Side-chain changes in a minibinder against a single-stranded DNA-binding protein

The target is the single-stranded DNA-binding protein from Thermomonosporaceae.

Target sequence: MNEAHITVIGWVAADPYYTVTANGTPFLSLRVACTPRRYDRETGQWQDLDTMFLTVNCWRALADNVHGSDLQRGQPVVVTGRLRIRQYEKDGQWRFSAEIEASTLGHDLNRGTAEFRPVHRGGALTEEDRREAQEVADQWALGGDVTEDPAAEAA

Starting minibinder, the first template: GKISFREFLRRSFEEFMRLIEERKARGEEPTMSELLDDAKEIMEKYYPKDDEEYDDEDRQAAWNILFLLALLYIENEELYNEIYRRLR

The predicted pose of the binder on its target:
Amino acid sequence: MNEAHITVIGWVAADPYYTVTANGTPFLSLRVACTPRRYDRETGQWQDLDTMFLTVNCWRALADNVHGSDLQRGQPVVVTGRLRIRQYEKDGQWRFSAEIEASTLGHDLNRGTAEFRPVHRGGALTEEDRREAQEVADQWALGGDVTEDPAAEAA
Amino acid sequence: GKISFREFLRRSFEEFMRLIEERKARGEEPTMSELLDDAKEIMEKYYPKDDEEYDDEDRQAAWNILFLLALLYIENEELYNEIYRRLR
């Protein structure tokens, strides 16, 4: 089970680690803890279930943006990405760990507020940008009808 | 000795699926909390606390996997089932 795409809600459990690889690729790793809670009707109290820990790996622009956001231990987060299971040898024993290769990561605004600063990439259009613009234009040219919705009262 | 990771994964899928199907046969859809209770039973079977061959790191790693299997089922039952078919 190596390629599942999942979403995890938790908090940063240890200081994030940032580096740039030998090939010049930004990389950031953090540990996310998830402790579900269940209401116990007999005691009237919330009960913590056992904590799961995930290593979350971020690459390239995401790594830089998480690093630049100064994400810190204790901060609530939402992570989505691909599940990886890594096996490694430690002290003569094989061990395994669950990891996620993040597609994206954000603050859990159910638990607090955050400031956002957009990253601007400079003005020149790439060939990929032009391809994407062409795809949008083609889609609109196919006549994606604007349906009137009186109940929406969008204005 | 210790159970291999592959055998643990295979048995965990089988035990989860059995319990899920029992609930569905009663007309119930399992909740995350119920699947985590099932995961505790699986942990006690394959990674018992009083077995000195497993340390806390081993038990934590196994728990993380069971948690993720439960989460995968809740978030994407079709993918969960596809992975199970391939592991059989």
């Amino acid at each position: 089970m190596n390629e599942a795409h999942i979403t995890v809600i938790g908090w940063v459990a240890a200081d994030p680690y940032y580096t740039v690889t030998a090939n010049g690729t930004p990389f950031l790793s953090l540990r996310v803890a998830c402790t579900p809670r269940r209401y116990d009707r007999e005691t009237g109290q919330w009960q913590d279930l056992d904590t799961m820990f995930l290593t979350v790996n971020c690459w390239r622009a995401l790594a830089d943006n998480v690093h630049g956001s100064d994400l810190q231990r204790g901060q609530p987060v939402v992570v989505t990405g691909r599940l990886r299971i890594r096996q490694y040898e430690k002290d003569g024993q094989w061990r395994f760990s669950a990891e996620i290769e993040a597609s994206t990561l954000g603050h859990d605004l159910n638990r607090g507020t955050a400031e956002f600063r957009p990253v601007h990439r400079g003005g020149a259009l790439t060939e990929e940008d032009r391809r994407e613009a062409q795809e949008v234009a083609d889609q609109w040219a196919l006549g994606g009808d604007v349906t009137e919705d009186p109940a929406a009262e969008a204005a | 000795g210790k159970i291999s990771f592959r055998e643990f994964l295979r048995r965990s899928f089988e035990e989860f699926m059995r319990l899920i199907e029992e609930r569905k046969a009663r007309g119930e859809e399992p909740t995350m909390s119920e699947l985590l209770d099932d995961a505790k039973e699986i942990m006690e079977k394959y990674y018992p606390k009083d077995d000195e061959e497993y340390d806390d790191e081993d038990r934590q790693a196994a728990w993380n996997i069971l948690f993720l299997l439960a989460l995968l089922y809740i978030e994407n039952e079709e993918l969960y089932n596809e992975i199970y078919r391939r592991l059989r």

All structures and binding outcomes here are computed predictions, untested by experiment.

1. Scoring of W63F+F67W+I83R places its predicted binding far below the template's. In the template, binder Trp63 hydrogen-bonds to the backbone of target Asp50 and Thr51, binder Phe67 rests against target Cys34, Pro36 and Met52, and binder Ile83 meets target Met1. The variant has no reliable bound structure. Phenylalanine lacks tryptophan's hydrogen-bond donor, which may matter, but any of the three changes could be responsible.

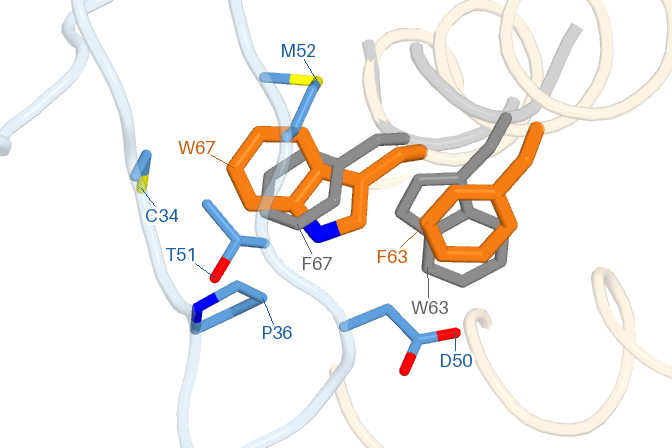
F67W and W63F beside target Cys34, Pro36, Asp50, Thr51 and Met52, with old side chains gray, new ones orange and target residues blue. Each close-up shows one of several predicted models, with close polar atoms joined by dashes; some don't hold up in repeat predictions, and the text doesn't count them.

2. Grafting F13L+A62L+L68F onto the template greatly loosens its predicted grip. Beforehand, binder Phe13 has no lasting target contact, binder Ala62 grazes target Phe96, and binder Leu68 lies against target Met52 and Leu54. Larger side chains on helix 3 might crowd the interface, but the variant cannot be placed with enough certainty to tell.

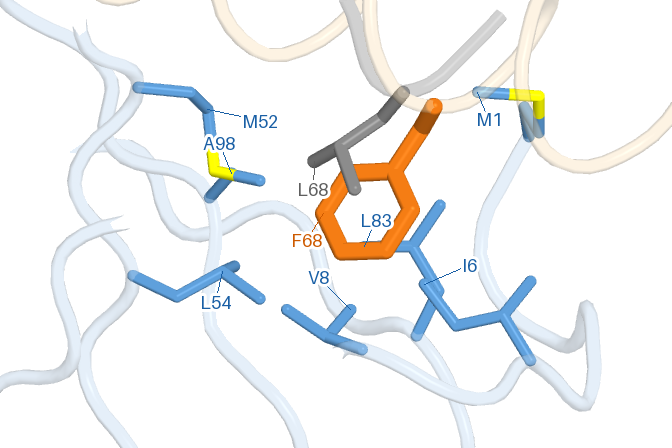
L68F laid onto the template's pose, near target Ile6, Met52, Leu54 and Leu83.

3. The model output for E57D is essentially unaltered binding. Binder Glu57 forms salt bridges with target Lys90 and Arg95 and a hydrogen bond with target Tyr88, whereas the shorter aspartate keeps only the Lys90 bridge. The lost polar contacts apparently add little, and the template keeps its glutamate.

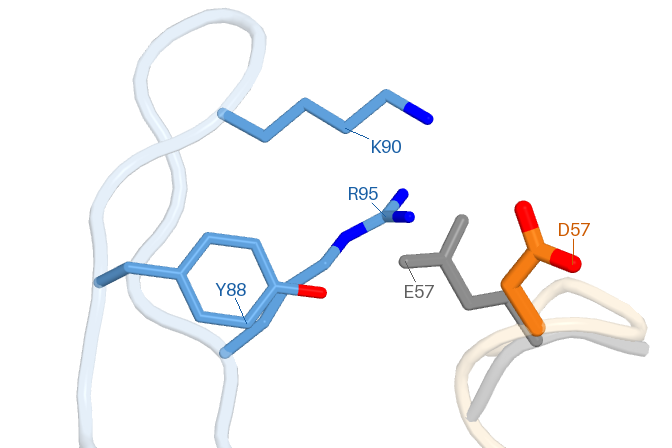
E57D with target Tyr88, Lys90 and Arg95.

4. In predicted binding, K40L+A61L+L68F falls far below the template. Binder Lys40 originally just brushes target Asp50, while the small binder Ala61 sits against target Phe96, where leucine may not fit. No trustworthy pose emerges. L68F, shared with variant 2, is also a suspect, though neither variant isolates it.

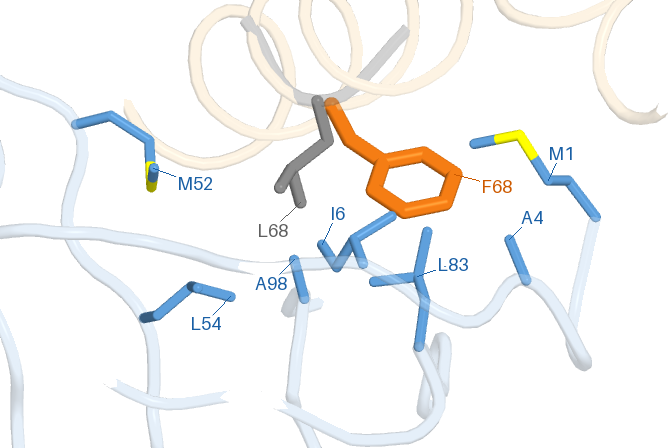
L68F overlaid on the template's pose, among target Ala4, Ile6, Met52, Leu54 and Leu83.

5. Putting F5I into the template leaves its expected grip about the same. Binder Phe5 contacts target Ile85 and Phe96; isoleucine keeps only Phe96, while binder Leu72 gains a contact with target Ile6. A smaller hydrophobic side chain seems adequate here, but the change is not kept.

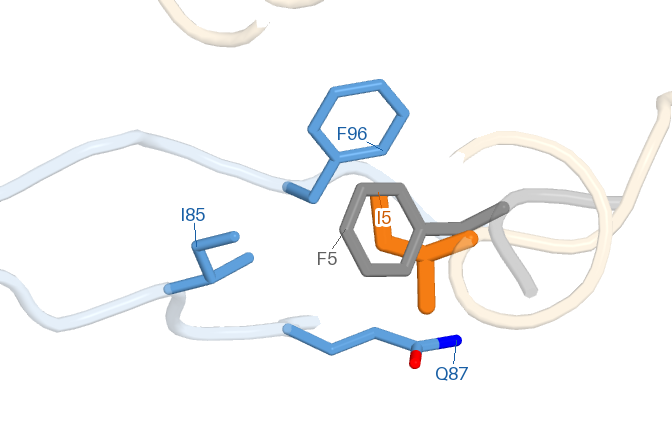
F5I with target Ile85, Gln87 and Phe96.

6. For F67Y, the model predicts improved binding. The binder's ring stays against target Pro36 and Met52 but leaves Cys34 in this pose, and binder Leu36 picks up target Leu49. No hydrogen bond appears for the added hydroxyl, so the benefit may come from subtly better seating against the target's loops. This variant becomes the template.

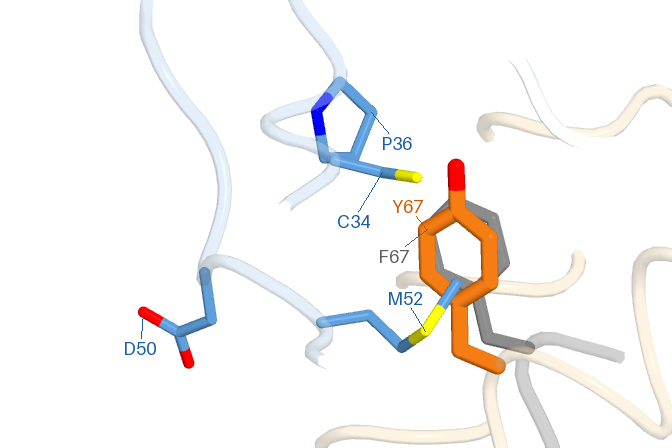
F67Y with target Cys34, Pro36, Asp50 and Met52.

7. Scoring puts Q60V+E75V+E82I far below the template in predicted binding, with no dependable pose. In the template, binder Gln60 and Glu75 hydrogen-bond to the backbone of target Thr51 and Thr7, respectively, while binder Glu82 has no stable partner on the target. Valine side chains can make neither bond, a plausible reason for the drop.

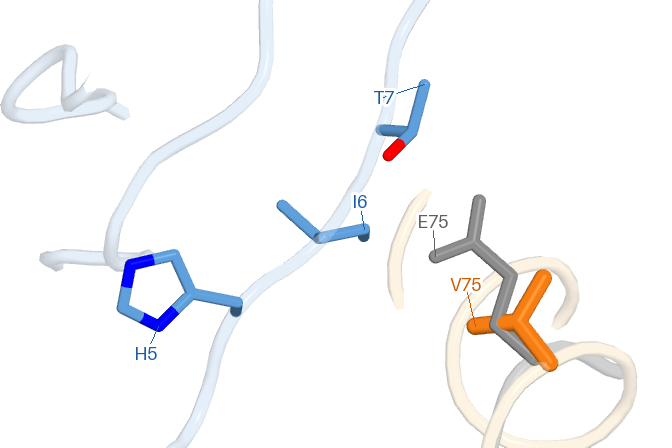
E75V laid onto the template's pose, beside target His5, Ile6 and Thr7.

8. Grafting Y67N onto the template loosens its modelled grip. Binder Tyr67 covers target Pro36 and Met52, but asparagine reaches only Met52. Hydrogen bonds from binder Ser33, Glu57 and Trp63 to target Arg38, Tyr88 and Thr51, respectively, also disappear. This largely nonpolar patch appears to suit a broad aromatic ring better than a small amide, so Tyr67 stays.

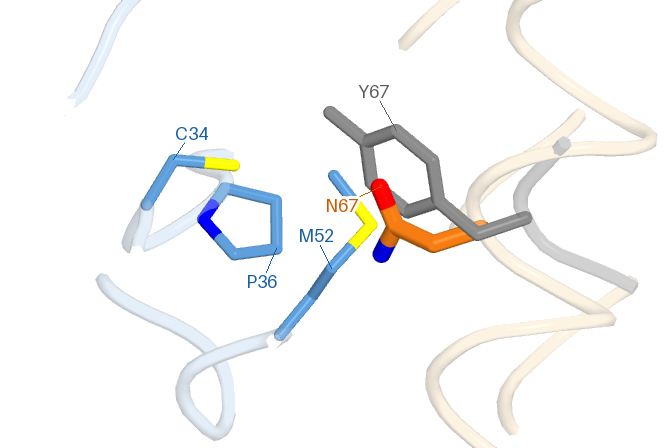
Y67N with target Cys34, Pro36 and Met52.

9. The model output for Q60H+N64M+L72V is severely impaired binding. In the template, the amides Gln60 and Asn64 hydrogen-bond to the backbone of target Thr51 and Phe53, and binder Leu72 skims target Ile6. Replacing both amides may remove bonds that position helix 3, although the variant's placement is too uncertain to confirm this.

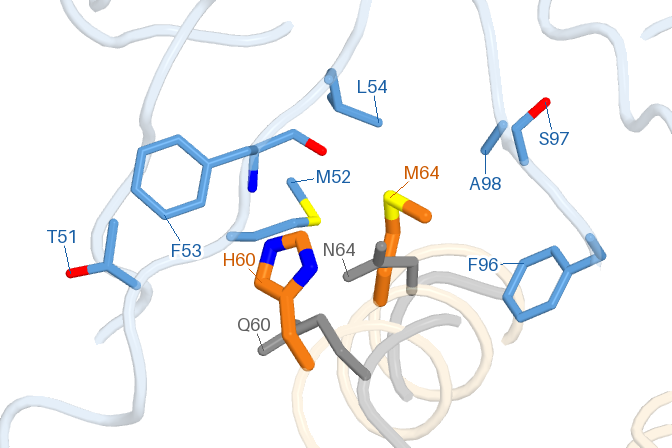
N64M and Q60H with target Thr51, Met52, Phe53 and Phe96.

10. Scoring of K40V+I65W+L72I places its predicted binding above the template's. Binder Val40 settles against target Leu49, which lysine only grazed. Binder Trp65 contacts target Phe96, where isoleucine met both Ile85 and Phe96, and binder Ile72 trades leucine's faint touch on target Ile6 for packing against Leu83. The pose shifts: binder Trp63 gains target Leu49, while binder Lys2, Phe5 and Ser33 lose target Gln93, Ile85 and Arg38, respectively. Better hydrophobic fit may outweigh these losses, but no single change can be credited. All three join Tyr67 in the new template.

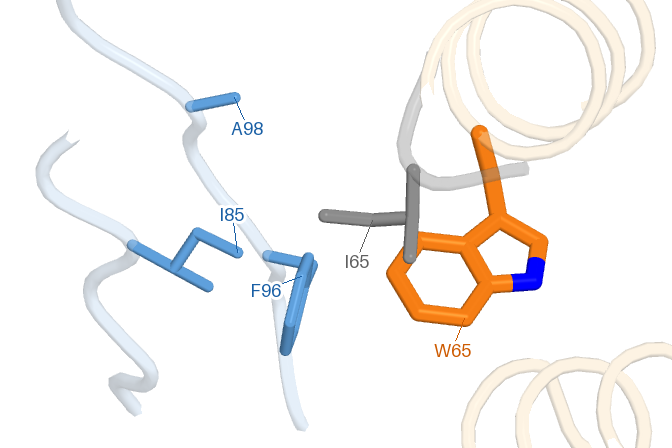
I65W with target Ile85, Phe96 and Ala98.

11. Adding V40W+N64V+L87Y to the template weakens its predicted hold. Binder Trp40 extends beyond target Leu49 to Arg38 and Asp50, and binder Tyr87 hydrogen-bonds to target Gln87, which leucine hardly reached. Binder Val64 meets target Phe96 but gives up asparagine's contact with Met52 and its bond to the Phe53 backbone. Salt bridges also rearrange, and binder Leu36 loses target Leu49. The new contacts seem not to repay the losses, perhaps especially that of the backbone bond.

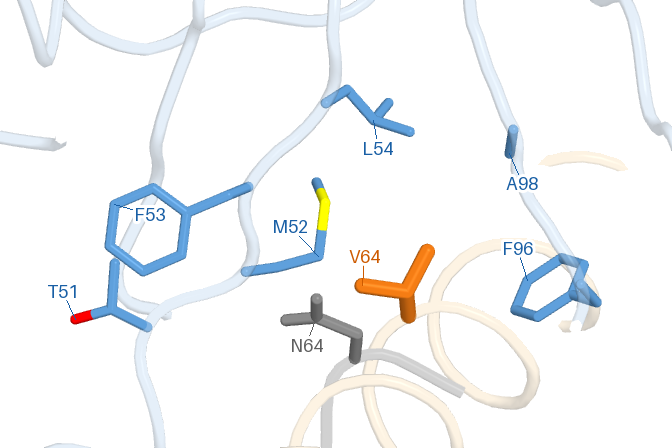
N64V with target Met52, Phe53 and Phe96.

12. For R6L+L36F+E75L, the model predicts greatly impaired binding and offers no convincing pose. In the template, binder Arg6 hydrogen-bonds to target Gln87 and lies against Trp94, binder Leu36 contacts target Pro36 and Leu49, and binder Glu75 bonds to the target's Thr7 backbone. Either the loss of polar groups or the extra bulk at position 36 could be to blame.

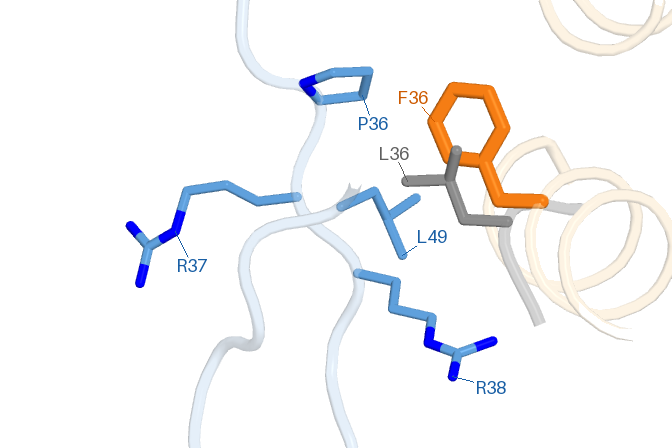
L36F with target Pro36, Arg37, Arg38 and Leu49.

13. In computed binding, N76D ranks below the template. Binder Asn76, in a loop, lightly touches target Ala4 and His5, while aspartate makes no persistent contact. Such faint contacts explain little, but exchanging a hydrogen-bond donor for a negative charge may be unfavorable beside the target's backbone.

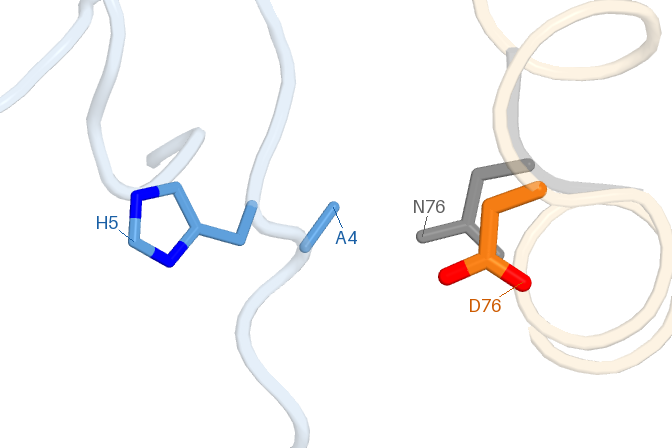
N76D with target Ala4 and His5.

14. Grafting E75Q onto the template improves its predicted grip. Like the glutamate before it, binder Gln75 rests on target Thr7 and hydrogen-bonds to its backbone, so the contacts do not explain the gain. A neutral amide may be cheaper to shield from water, and it can both donate and accept hydrogen bonds. The change is carried into the template.

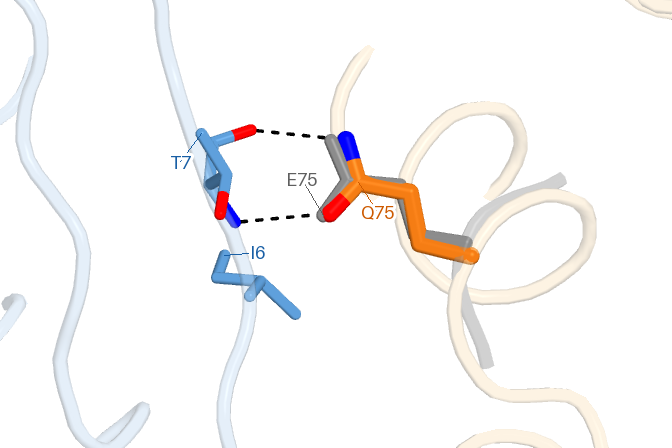
E75Q with target Ile6 and Thr7.

15. The model output for R86E is roughly unaltered binding. Binder Arg86 has no consistent target contact, and glutamate only brushes target Met1. The charge reversal is probably tolerated because this helix 4 position is peripheral. The template retains arginine.

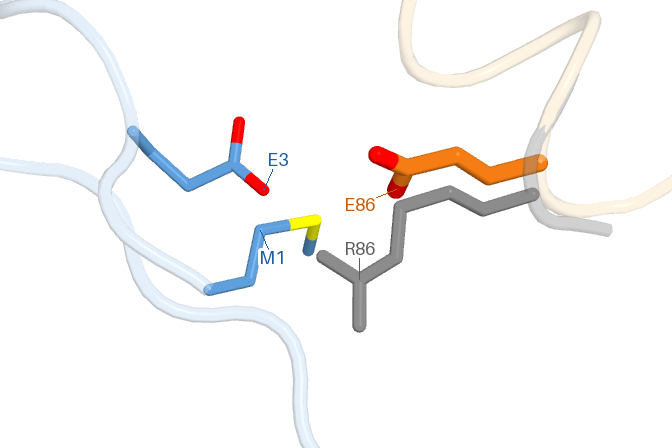
R86E with target Met1 and Glu3.

16. Scoring of R6L+N64M+L68F places its predicted binding far below the template's. Binder Leu6 loses arginine's contact with target Trp94. Binder Met64 keeps target Met52 and adds Ser97 and Ala98, but forfeits the Phe53 backbone bond. Binder Phe68 spreads from target Leu83 to Ile6, Met52 and Ala98. Meanwhile, binder Leu36, Gln60 and Trp65 come away from target Pro36, Phe53 and Phe96, respectively, suggesting that the larger side chains gain contacts at the expense of the overall fit.

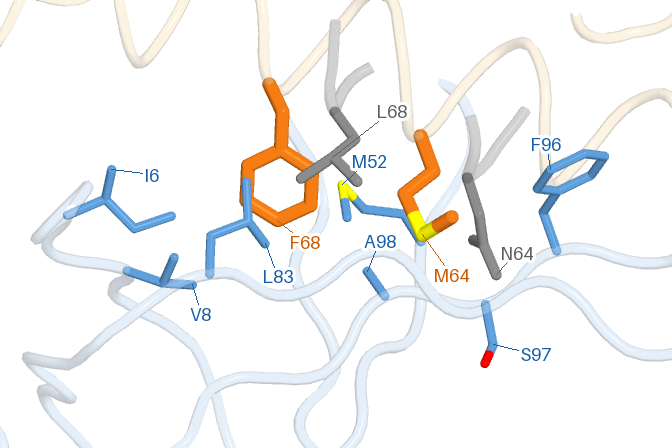
L68F and N64M with target Ile6, Met52, Leu83, Ser97 and Ala98.

17. Introducing L36Y+Q60E+W63F sharply loosens the template's modelled grip. Binder Tyr36 keeps target Leu49 but loses Pro36. Binder Glu60 lacks glutamine's bond to the target's Thr51 backbone and scarcely reaches Phe53. Binder Phe63 still touches target Asp50, without tryptophan's backbone bond or Leu49 contact. Removing donors at positions 60 and 63 is a plausible cause, though the changes cannot be separated.

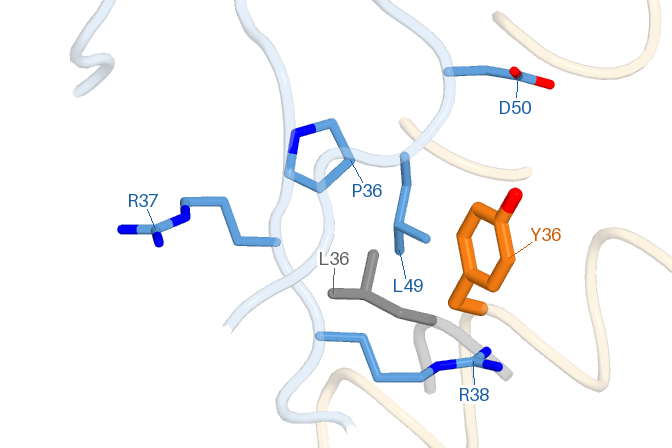
L36Y with target Pro36, Arg38, Leu49 and Asp50.

The best design overall is variant 14, which carries K40V+I65W+F67Y+L72I+E75Q. It is predicted to bind far better than the starting design, and its interface is modelled with confidence.

Final sequence: GKISFREFLRRSFEEFMRLIEERKARGEEPTMSELLDDAVEIMEKYYPKDDEEYDDEDRQAAWNWLYLLALIYIQNEELYNEIYRRLR

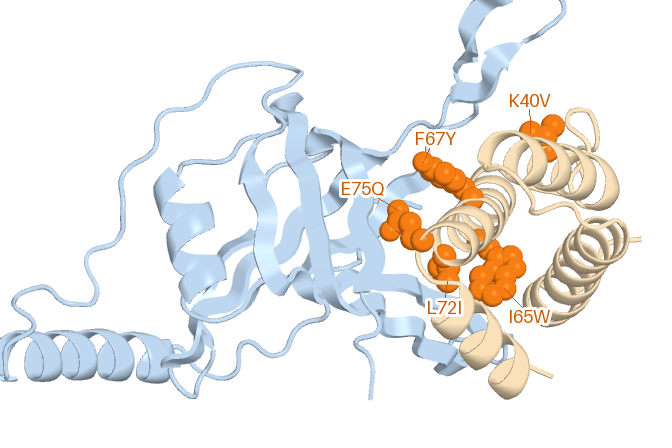
The whole final complex, with the target pale blue, the binder pale orange and the side chains that differ from the start as orange spheres.

Against this target, the predictions favor a binder whose helix 3 hydrogen-bonds to the target's backbone. Binder Gln60, Trp63, Asn64 and Gln75 reach target Thr51, Asp50, Phe53 and Thr7, respectively, and binder Asn76 in the next loop reaches target His5. All are neutral side chains able to donate a hydrogen bond. Single changes support an amide over an acid at positions 75 and 76; the evidence at 60, 63 and 64 comes only from combined changes.

Around these bonds, the predictions favor well-fitted hydrophobic packing. Binder position 67 does best with an aromatic ring, preferably tyrosine, which in the final model covers target Cys34, Pro36 and Met52. Binder Leu36 and Val40 meet target Leu49, binder Phe5 and Trp65 meet target Phe96, and binder Leu68 and Ile72 meet target Leu83. Binder Arg6 also lies on target Trp94, and binder Asp37 forms a salt bridge with target Arg38.

The changes tried at binder positions 5, 57 and 86 make little predicted difference. The predictions argue against trading backbone-bonding side chains for purely hydrophobic ones, or replacing the ring at 67 with a small amide. Aromatic rings at 36 or 68 also deserve caution, since every combination containing one fares far worse, even when the ring itself gains contacts.